Engineer: The target is triosephosphate isomerase from Eubacteriales: MKNFIIGSGWKMELSYQKSIEVAKQLDKNLANFHDFPVVIFPSFTVLSAIKQTISPHSALKIGGQDLSWKEYGPYTGEISAAMLLDVGCEYVEINHQERRKYLHEDNQMANLKLKAALRNGLKPFLCIGEEEKGNQNQTENFISSQLKELLNTIPKFEATNIIFAYEPKWAIGQYGLIELKHIQNIHALIRNCLSFLYDDAFAQDIKIVYGGGITMERYKDISKLPDVNGLFTTRCGINPKTYTELILQSAQIIN

The starting minibinder is: GEEEHRRQYNFLREAAPTGRTPVAEVRRQLRGYLERALAEVDPDSEAAKWIRRGLGYLDADPDLNSKQLYAAFLMATHELRKEYARERARR

Predicted structure:
Amino acid sequence: MKNFIIGSGWKMELSYQKSIEVAKQLDKNLANFHDFPVVIFPSFTVLSAIKQTISPHSALKIGGQDLSWKEYGPYTGEISAAMLLDVGCEYVEINHQERRKYLHEDNQMANLKLKAALRNGLKPFLCIGEEEKGNQNQTENFISSQLKELLNTIPKFEATNIIFAYEPKWAIGQYGLIELKHIQNIHALIRNCLSFLYDDAFAQDIKIVYGGGITMERYKDISKLPDVNGLFTTRCGINPKTYTELILQSAQIIN
Amino acid sequence: GEEEHRRQYNFLREAAPTGRTPVAEVRRQLRGYLERALAEVDPDSEAAKWIRRGLGYLDADPDLNSKQLYAAFLMATHELRKEYARERARR
Repeated sequence: MKNFIIGSGWKMELSYQKSIEVAKQLDKNLANFHDFPVVIFPSFTVLSAIKQTISPHSALKIGGQDLSWKEYGPYTGEISAAMLLDVGCEYVEINHQERRKYLHEDNQMANLKLKAALRNGLKPFLCIGEEEKGNQNQTENFISSQLKELLNTIPKFEATNIIFAYEPKWAIGQYGLIELKHIQNIHALIRNCLSFLYDDAFAQDIKIVYGGGITMERYKDISKLPDVNGLFTTRCGINPKTYTELILQSAQIIN
Repeated sequence: GEEEHRRQYNFLREAAPTGRTPVAEVRRQLRGYLERALAEVDPDSEAAKWIRRGLGYLDADPDLNSKQLYAAFLMATHELRKEYARERARR
């Protein structure tokens, strides 16, 4: 009965045609699935094609991998929230560690993008996470500080639409090294920080997903953690057989 | 100052996960610390604003557990920690 969501960011992994093939297979595999939302985040160039290919009543939801901080105007190369909505997106990724690493985005830009998404009715997957493996004190200070800055001036009624995605940067590529206790401790900290920022009812209802590295050997144990409300994966979500298994098995575990 | 902050930080960090310290004591120590810190900062500062928000949070919910009190400490004193960092950098 746990509040749950599973999402997969496809990064720059799939060609146009392969993206459509994966989405069609997922749509078929999940035709009778209703337990919780399932999201994919394909490249911008294929969003419209995927939306038109999957069933109009599909359990599969789509989102954009990024969006502009602006509503419209002379911002060459940017994709607005309205453009994402036009092609049927309900979700959007914000503050992904790769945006920070390669595009040099910071908390202020992420806050602006978050506001743009929320103002337009998109549901953000907001990525948070420490960049370096540190001691518990360093990690907790980073996470609490990051939450405060990312959520600056965002009222509760908008914040209810955020999915928080914990992605410790140092754990990427080292998937078997992060302890389940660490994941649970940080997810609980995030929930407690949100209780401070808003209130306890908000914090108990909000979804906090783990996105720091998920393998088919570990996802079940991660999904059982009390403060984990879902999974945010890349590798498991670009293969339709693997993603279907992860989704269906997670549903059995949380019931 | 910063040394008192560090001692309070260590106390709360150790008390929150173990449950060995009664919650009422954790709350009392946190409240006392926040009141002392508020008295030491510019009342118009961002640090003061967040510390007052922390005190209000404690008043609004008498049933906070030690982990919630620890999170409140982190959130309420973030701006104060930034002030301490700026003071160190000026040396």

Analyst: Every structure and binding outcome here is a prediction from a modeled interface, not a measurement.

Engineer: What do the binder replacements A71M and A72E do?

Analyst: They are predicted to destabilize the complex greatly, so the start remains our reference, the best design so far. A71 rests against target N192 and C193, and A72 against F196. The variant cannot be placed reliably, perhaps because this patch lacks room for longer side chains.

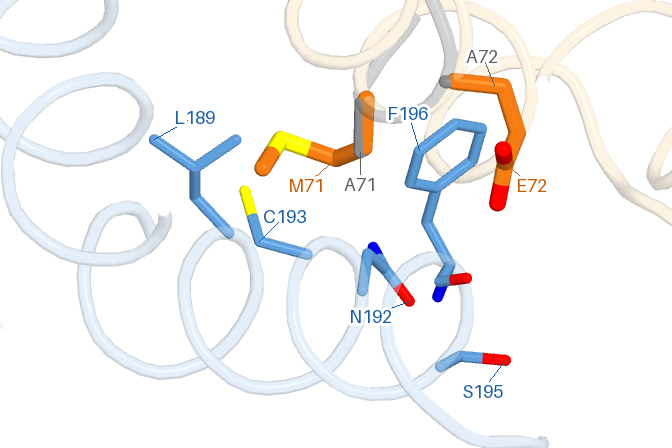
A71M and A72E overlaid on the reference pose, with old side chains gray, new ones orange, and target residues including N192, C193 and F196 blue. Dashes in these pictures mark polar contacts in a single prediction; the text counts only contacts that most of the models share.

Engineer: What about R53Y with R81Q?

Analyst: That variant is expected to be a stronger binder and becomes the reference. Y53 keeps arginine's packing on target F196 and hydrogen bond to the L197 backbone, adding one to the F196 backbone. Q81 loses the bond to target N141. The added bond may help, but neither replacement is isolated.

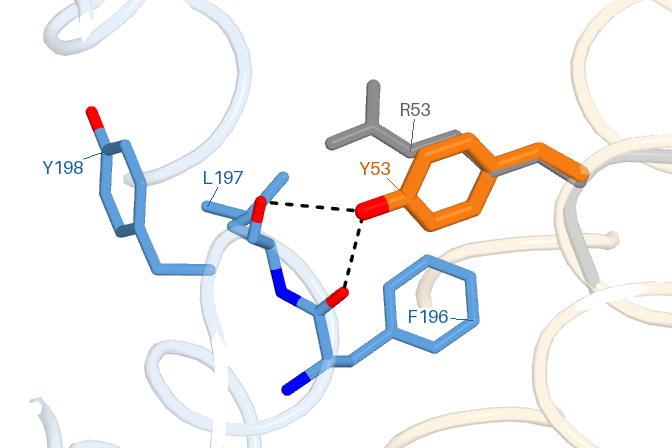
R53Y beside target F196, L197 and Y198.

Engineer: And P17E with Y53R?

Analyst: Predicted binding is about the same, and the reference stays. E17 grazes target Q136, while R53 gives up the F196 backbone bond. Either tyrosine matters little or other changes offset its loss.

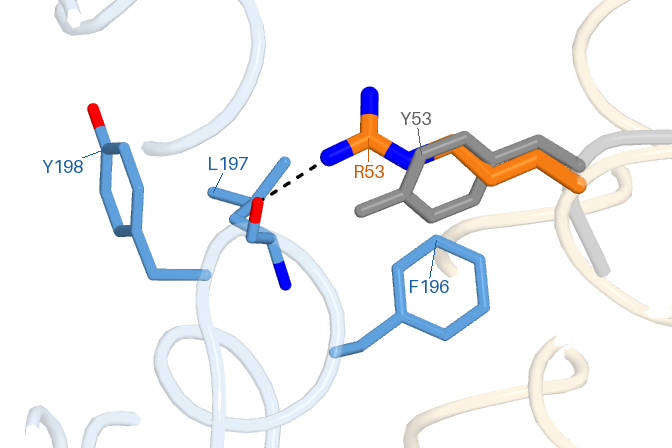
Y53R beside target F196, L197 and Y198.

Engineer: How does a step with L74V and Q81R fare?

Analyst: It is expected to give a much weaker binder and is dropped. L74 touches target E140 and S144, whereas the shorter valine reaches only E140. R81 bonds to target N141, but binder R13 loses its contacts with N137 and N141, and binder A71 leaves C193. Looser packing may contribute.

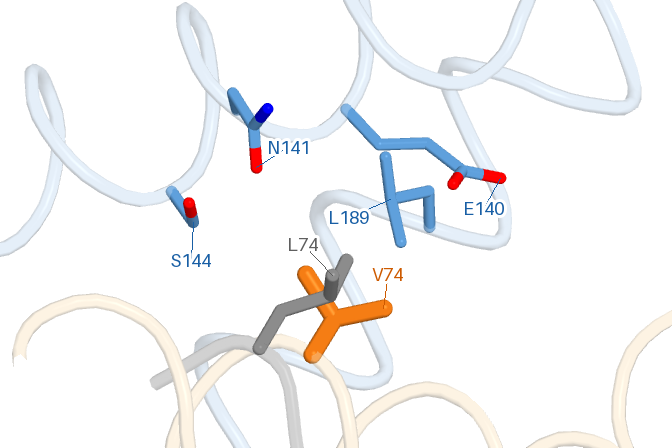
L74V near target E140, S144 and L189.

Engineer: What happens with Y9Q and H78V?

Analyst: Together they are predicted to stabilize the complex, and both carry forward. Y9 has no steady contact in the reference, while Q9 meets target N137 and hydrogen-bonds to N141. V78 trades histidine's hydrogen bond to target S145 for broader packing across S144, S145 and K148. A compact nonpolar group may suit that surface, though either replacement could be responsible.

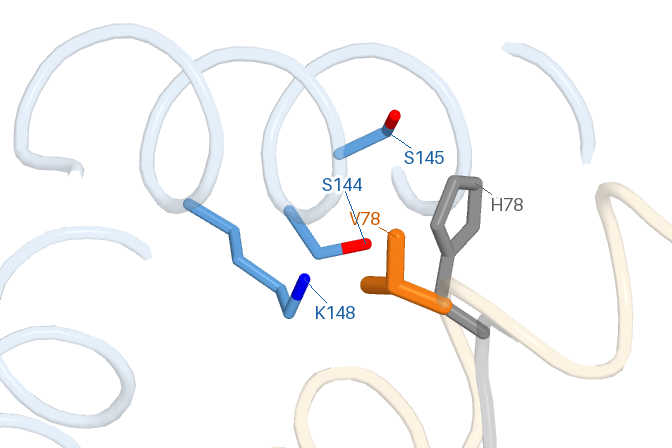
H78V beside target S144, S145 and K148.

Engineer: And E79D with K82G?

Analyst: A weaker binder is expected, so neither is kept. D79 retains the salt bridge to target K148 but loses glutamate's packing there. G82 has no side chain to continue lysine's salt bridge with target E149, and glycine may also loosen the binder's helix.

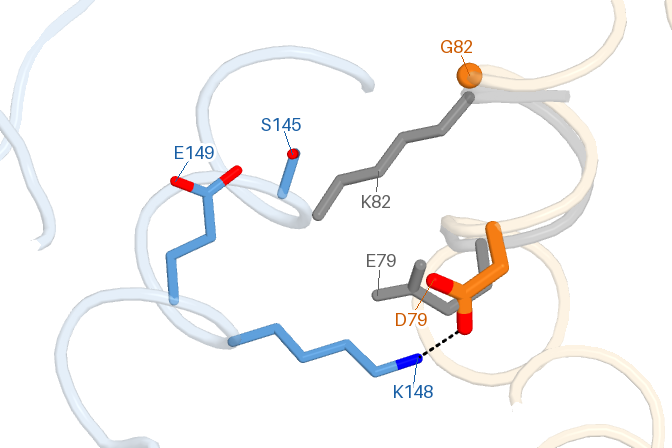
E79D and K82G near target S145, K148 and E149.

Engineer: What comes of A71E with K82Q?

Analyst: The pair is predicted to destabilize the complex severely, and the reference holds. No trustworthy pose emerges. Glutamate may crowd target N192 and C193, where alanine fits, and neutral glutamine cannot form the salt bridge to target E149.

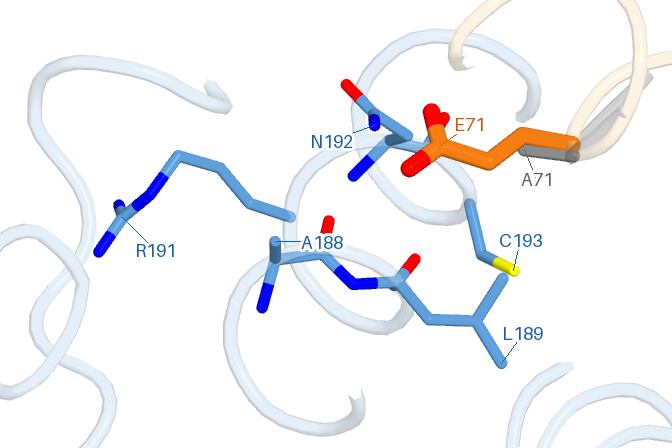
A71E overlaid on the reference pose near target L189, N192 and C193.

Engineer: How about N10K and M75R?

Analyst: This is expected to be a far weaker binder and is set aside. In the reference, N10 hydrogen-bonds to target N137, and M75 nestles among target S144, K148, C193, F196 and L197. The variant's placement is uncertain, but burying a charge in that largely nonpolar pocket is plausibly costly.

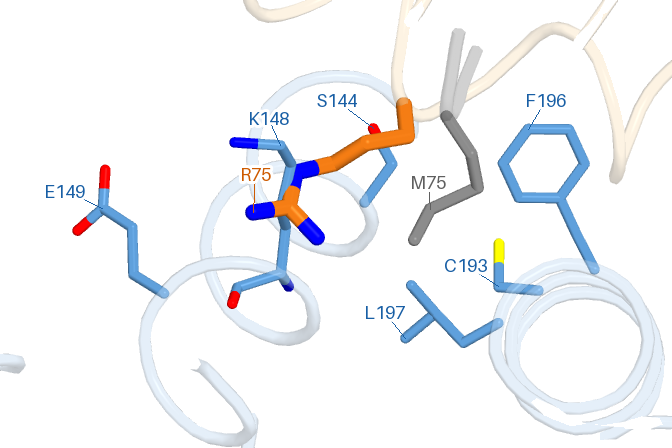
M75R overlaid on the reference pose near target K148, C193, F196 and L197.

Engineer: What does the step with Q68M and V78M give?

Analyst: It is predicted to destabilize the complex sharply, leaving the reference unchanged. Q68 only brushes target N192 and D200, whereas M68 lies against the charged D200, a poor partner for a nonpolar group. M78 keeps target K148 but loses valine's contacts with S144 and S145. Either change could hurt.

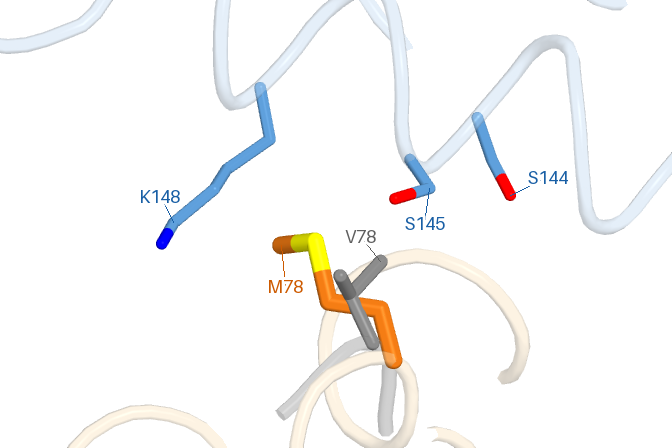
V78M beside target S144, S145 and K148.

Engineer: And P17E together with Q81R?

Analyst: This combination is expected to be a stronger binder and becomes the reference. E17 hydrogen-bonds to target Q136, where proline has no steady contact. Q81 by now bonds to target N141, but the longer arginine lies along that residue and bonds to its backbone and to S144. Both replacements appear in earlier steps without a gain, so their value may depend on the surrounding sequence.

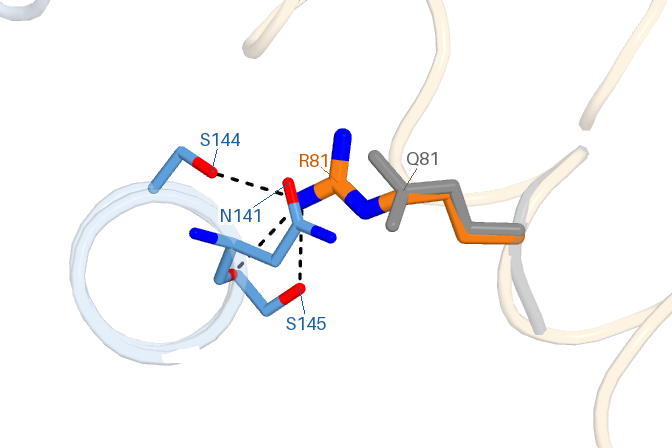
Q81R beside target N141, S144 and S145.

Engineer: What about R13H with M75W?

Analyst: A much weaker binder is expected, and both are dropped. H13 stays against target Q136 but switches its hydrogen bond from N137 to E140. W75 remains in the pocket, exchanging target S144 for L147, while binder W50 loses F196 and binder E79 loses its packing on K148. The bulky ring may disturb its neighbors.

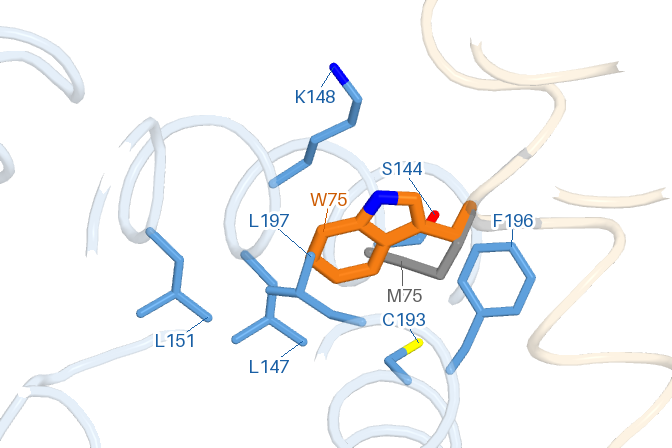
M75W among target L147, K148, C193, F196 and L197.

Engineer: How do Y57R and L74F fare?

Analyst: They are predicted to destabilize the complex greatly, so the reference stands. There, Y57 leans on target F196, and L74 on E140 and L189. Without a dependable pose for the variant, I can only infer that phenylalanine is too bulky or that arginine substitutes poorly for an aromatic ring.

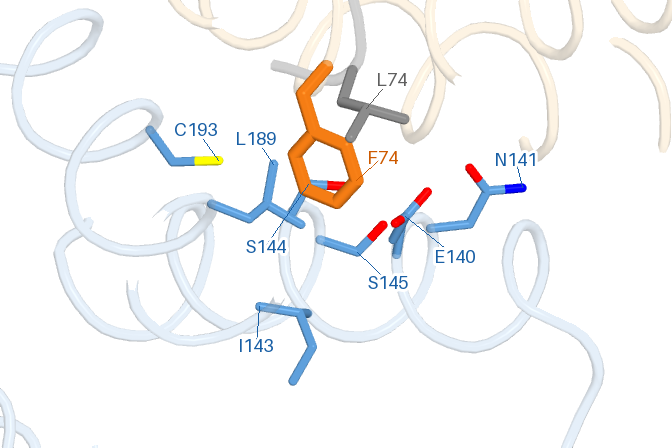
L74F overlaid on the reference pose near target E140, S144 and L189.

Engineer: And L74V with R81A?

Analyst: That variant is expected to be a weaker binder and is not kept. V74 touches target S144 instead of E140 and L189. A81 scarcely reaches target N141 and forfeits arginine's hydrogen bonds. New contacts elsewhere, including a salt bridge from binder R13 to target E140, apparently do not compensate.

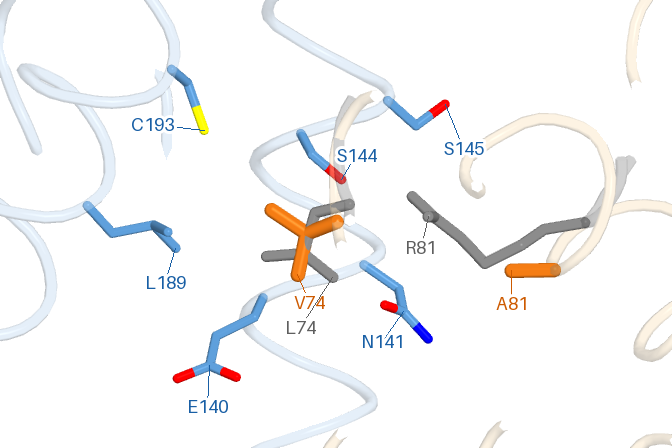
L74V and R81A near target E140, N141, S144 and L189.

Engineer: What do Y57F and E79A do?

Analyst: Predicted stability is essentially unchanged, and the reference stays. F57 meets target F196 as tyrosine does, suggesting the hydroxyl is dispensable. A79 loses its hold on target K148, but binder E46 forms a salt bridge there, which may compensate.

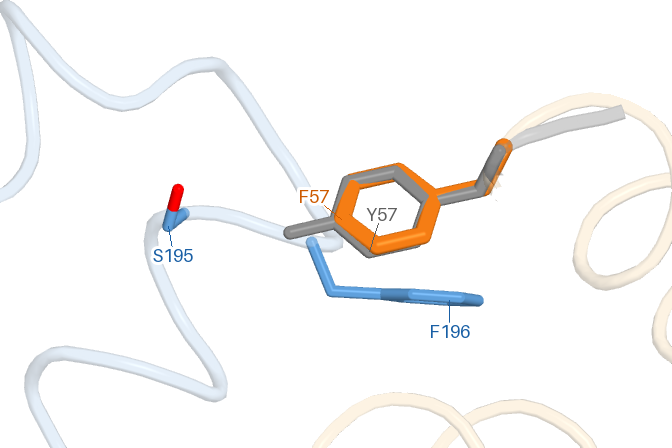
Y57F beside target S195 and F196.

Engineer: Which design ranks highest overall?

Analyst: The one carrying Y9Q, P17E, R53Y and H78V, with R81 as in the start. It is expected to be a much stronger binder than the starting design: GEEEHRRQQNFLREAAETGRTPVAEVRRQLRGYLERALAEVDPDSEAAKWIRYGLGYLDADPDLNSKQLYAAFLMATVELRKEYARERARR

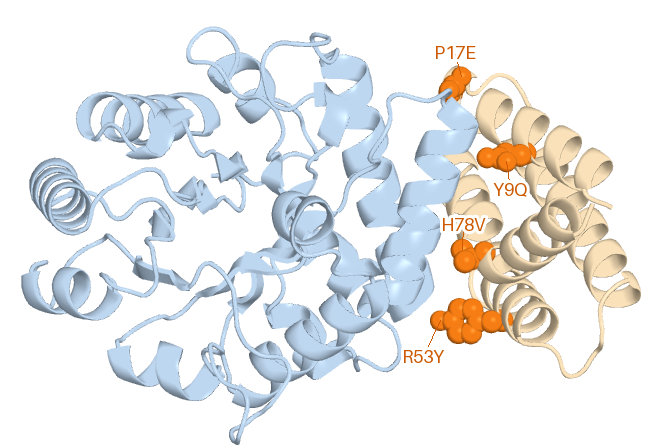
The final complex, with the target pale blue, the binder pale orange and side chains that differ from the start as orange spheres.

Engineer: What does this target want from a binder?

Analyst: The predictions favor a closely fitted nonpolar core on the binder's fourth helix: small A71 and A72 against target N192, C193 and F196, flexible M75 in the adjoining pocket, L74 against E140 and L189, and compact V78 across S144, S145 and K148. Binder aromatics at 50, 53 and 57 cover target F196.

Around that core, they favor polar side chains: binder Q9, N10, R13 and E17 along target Q136, N137 and N141, binder R81 reaching N141 and S144, and binder K82 pairing with E149. Because replacements come in pairs, individual preferences remain inferences. The predictions argue against large or charged residues at binder 71 and 72, arginine or tryptophan at 75, valine or phenylalanine at 74, methionine at 68 and 78, and glycine at 82.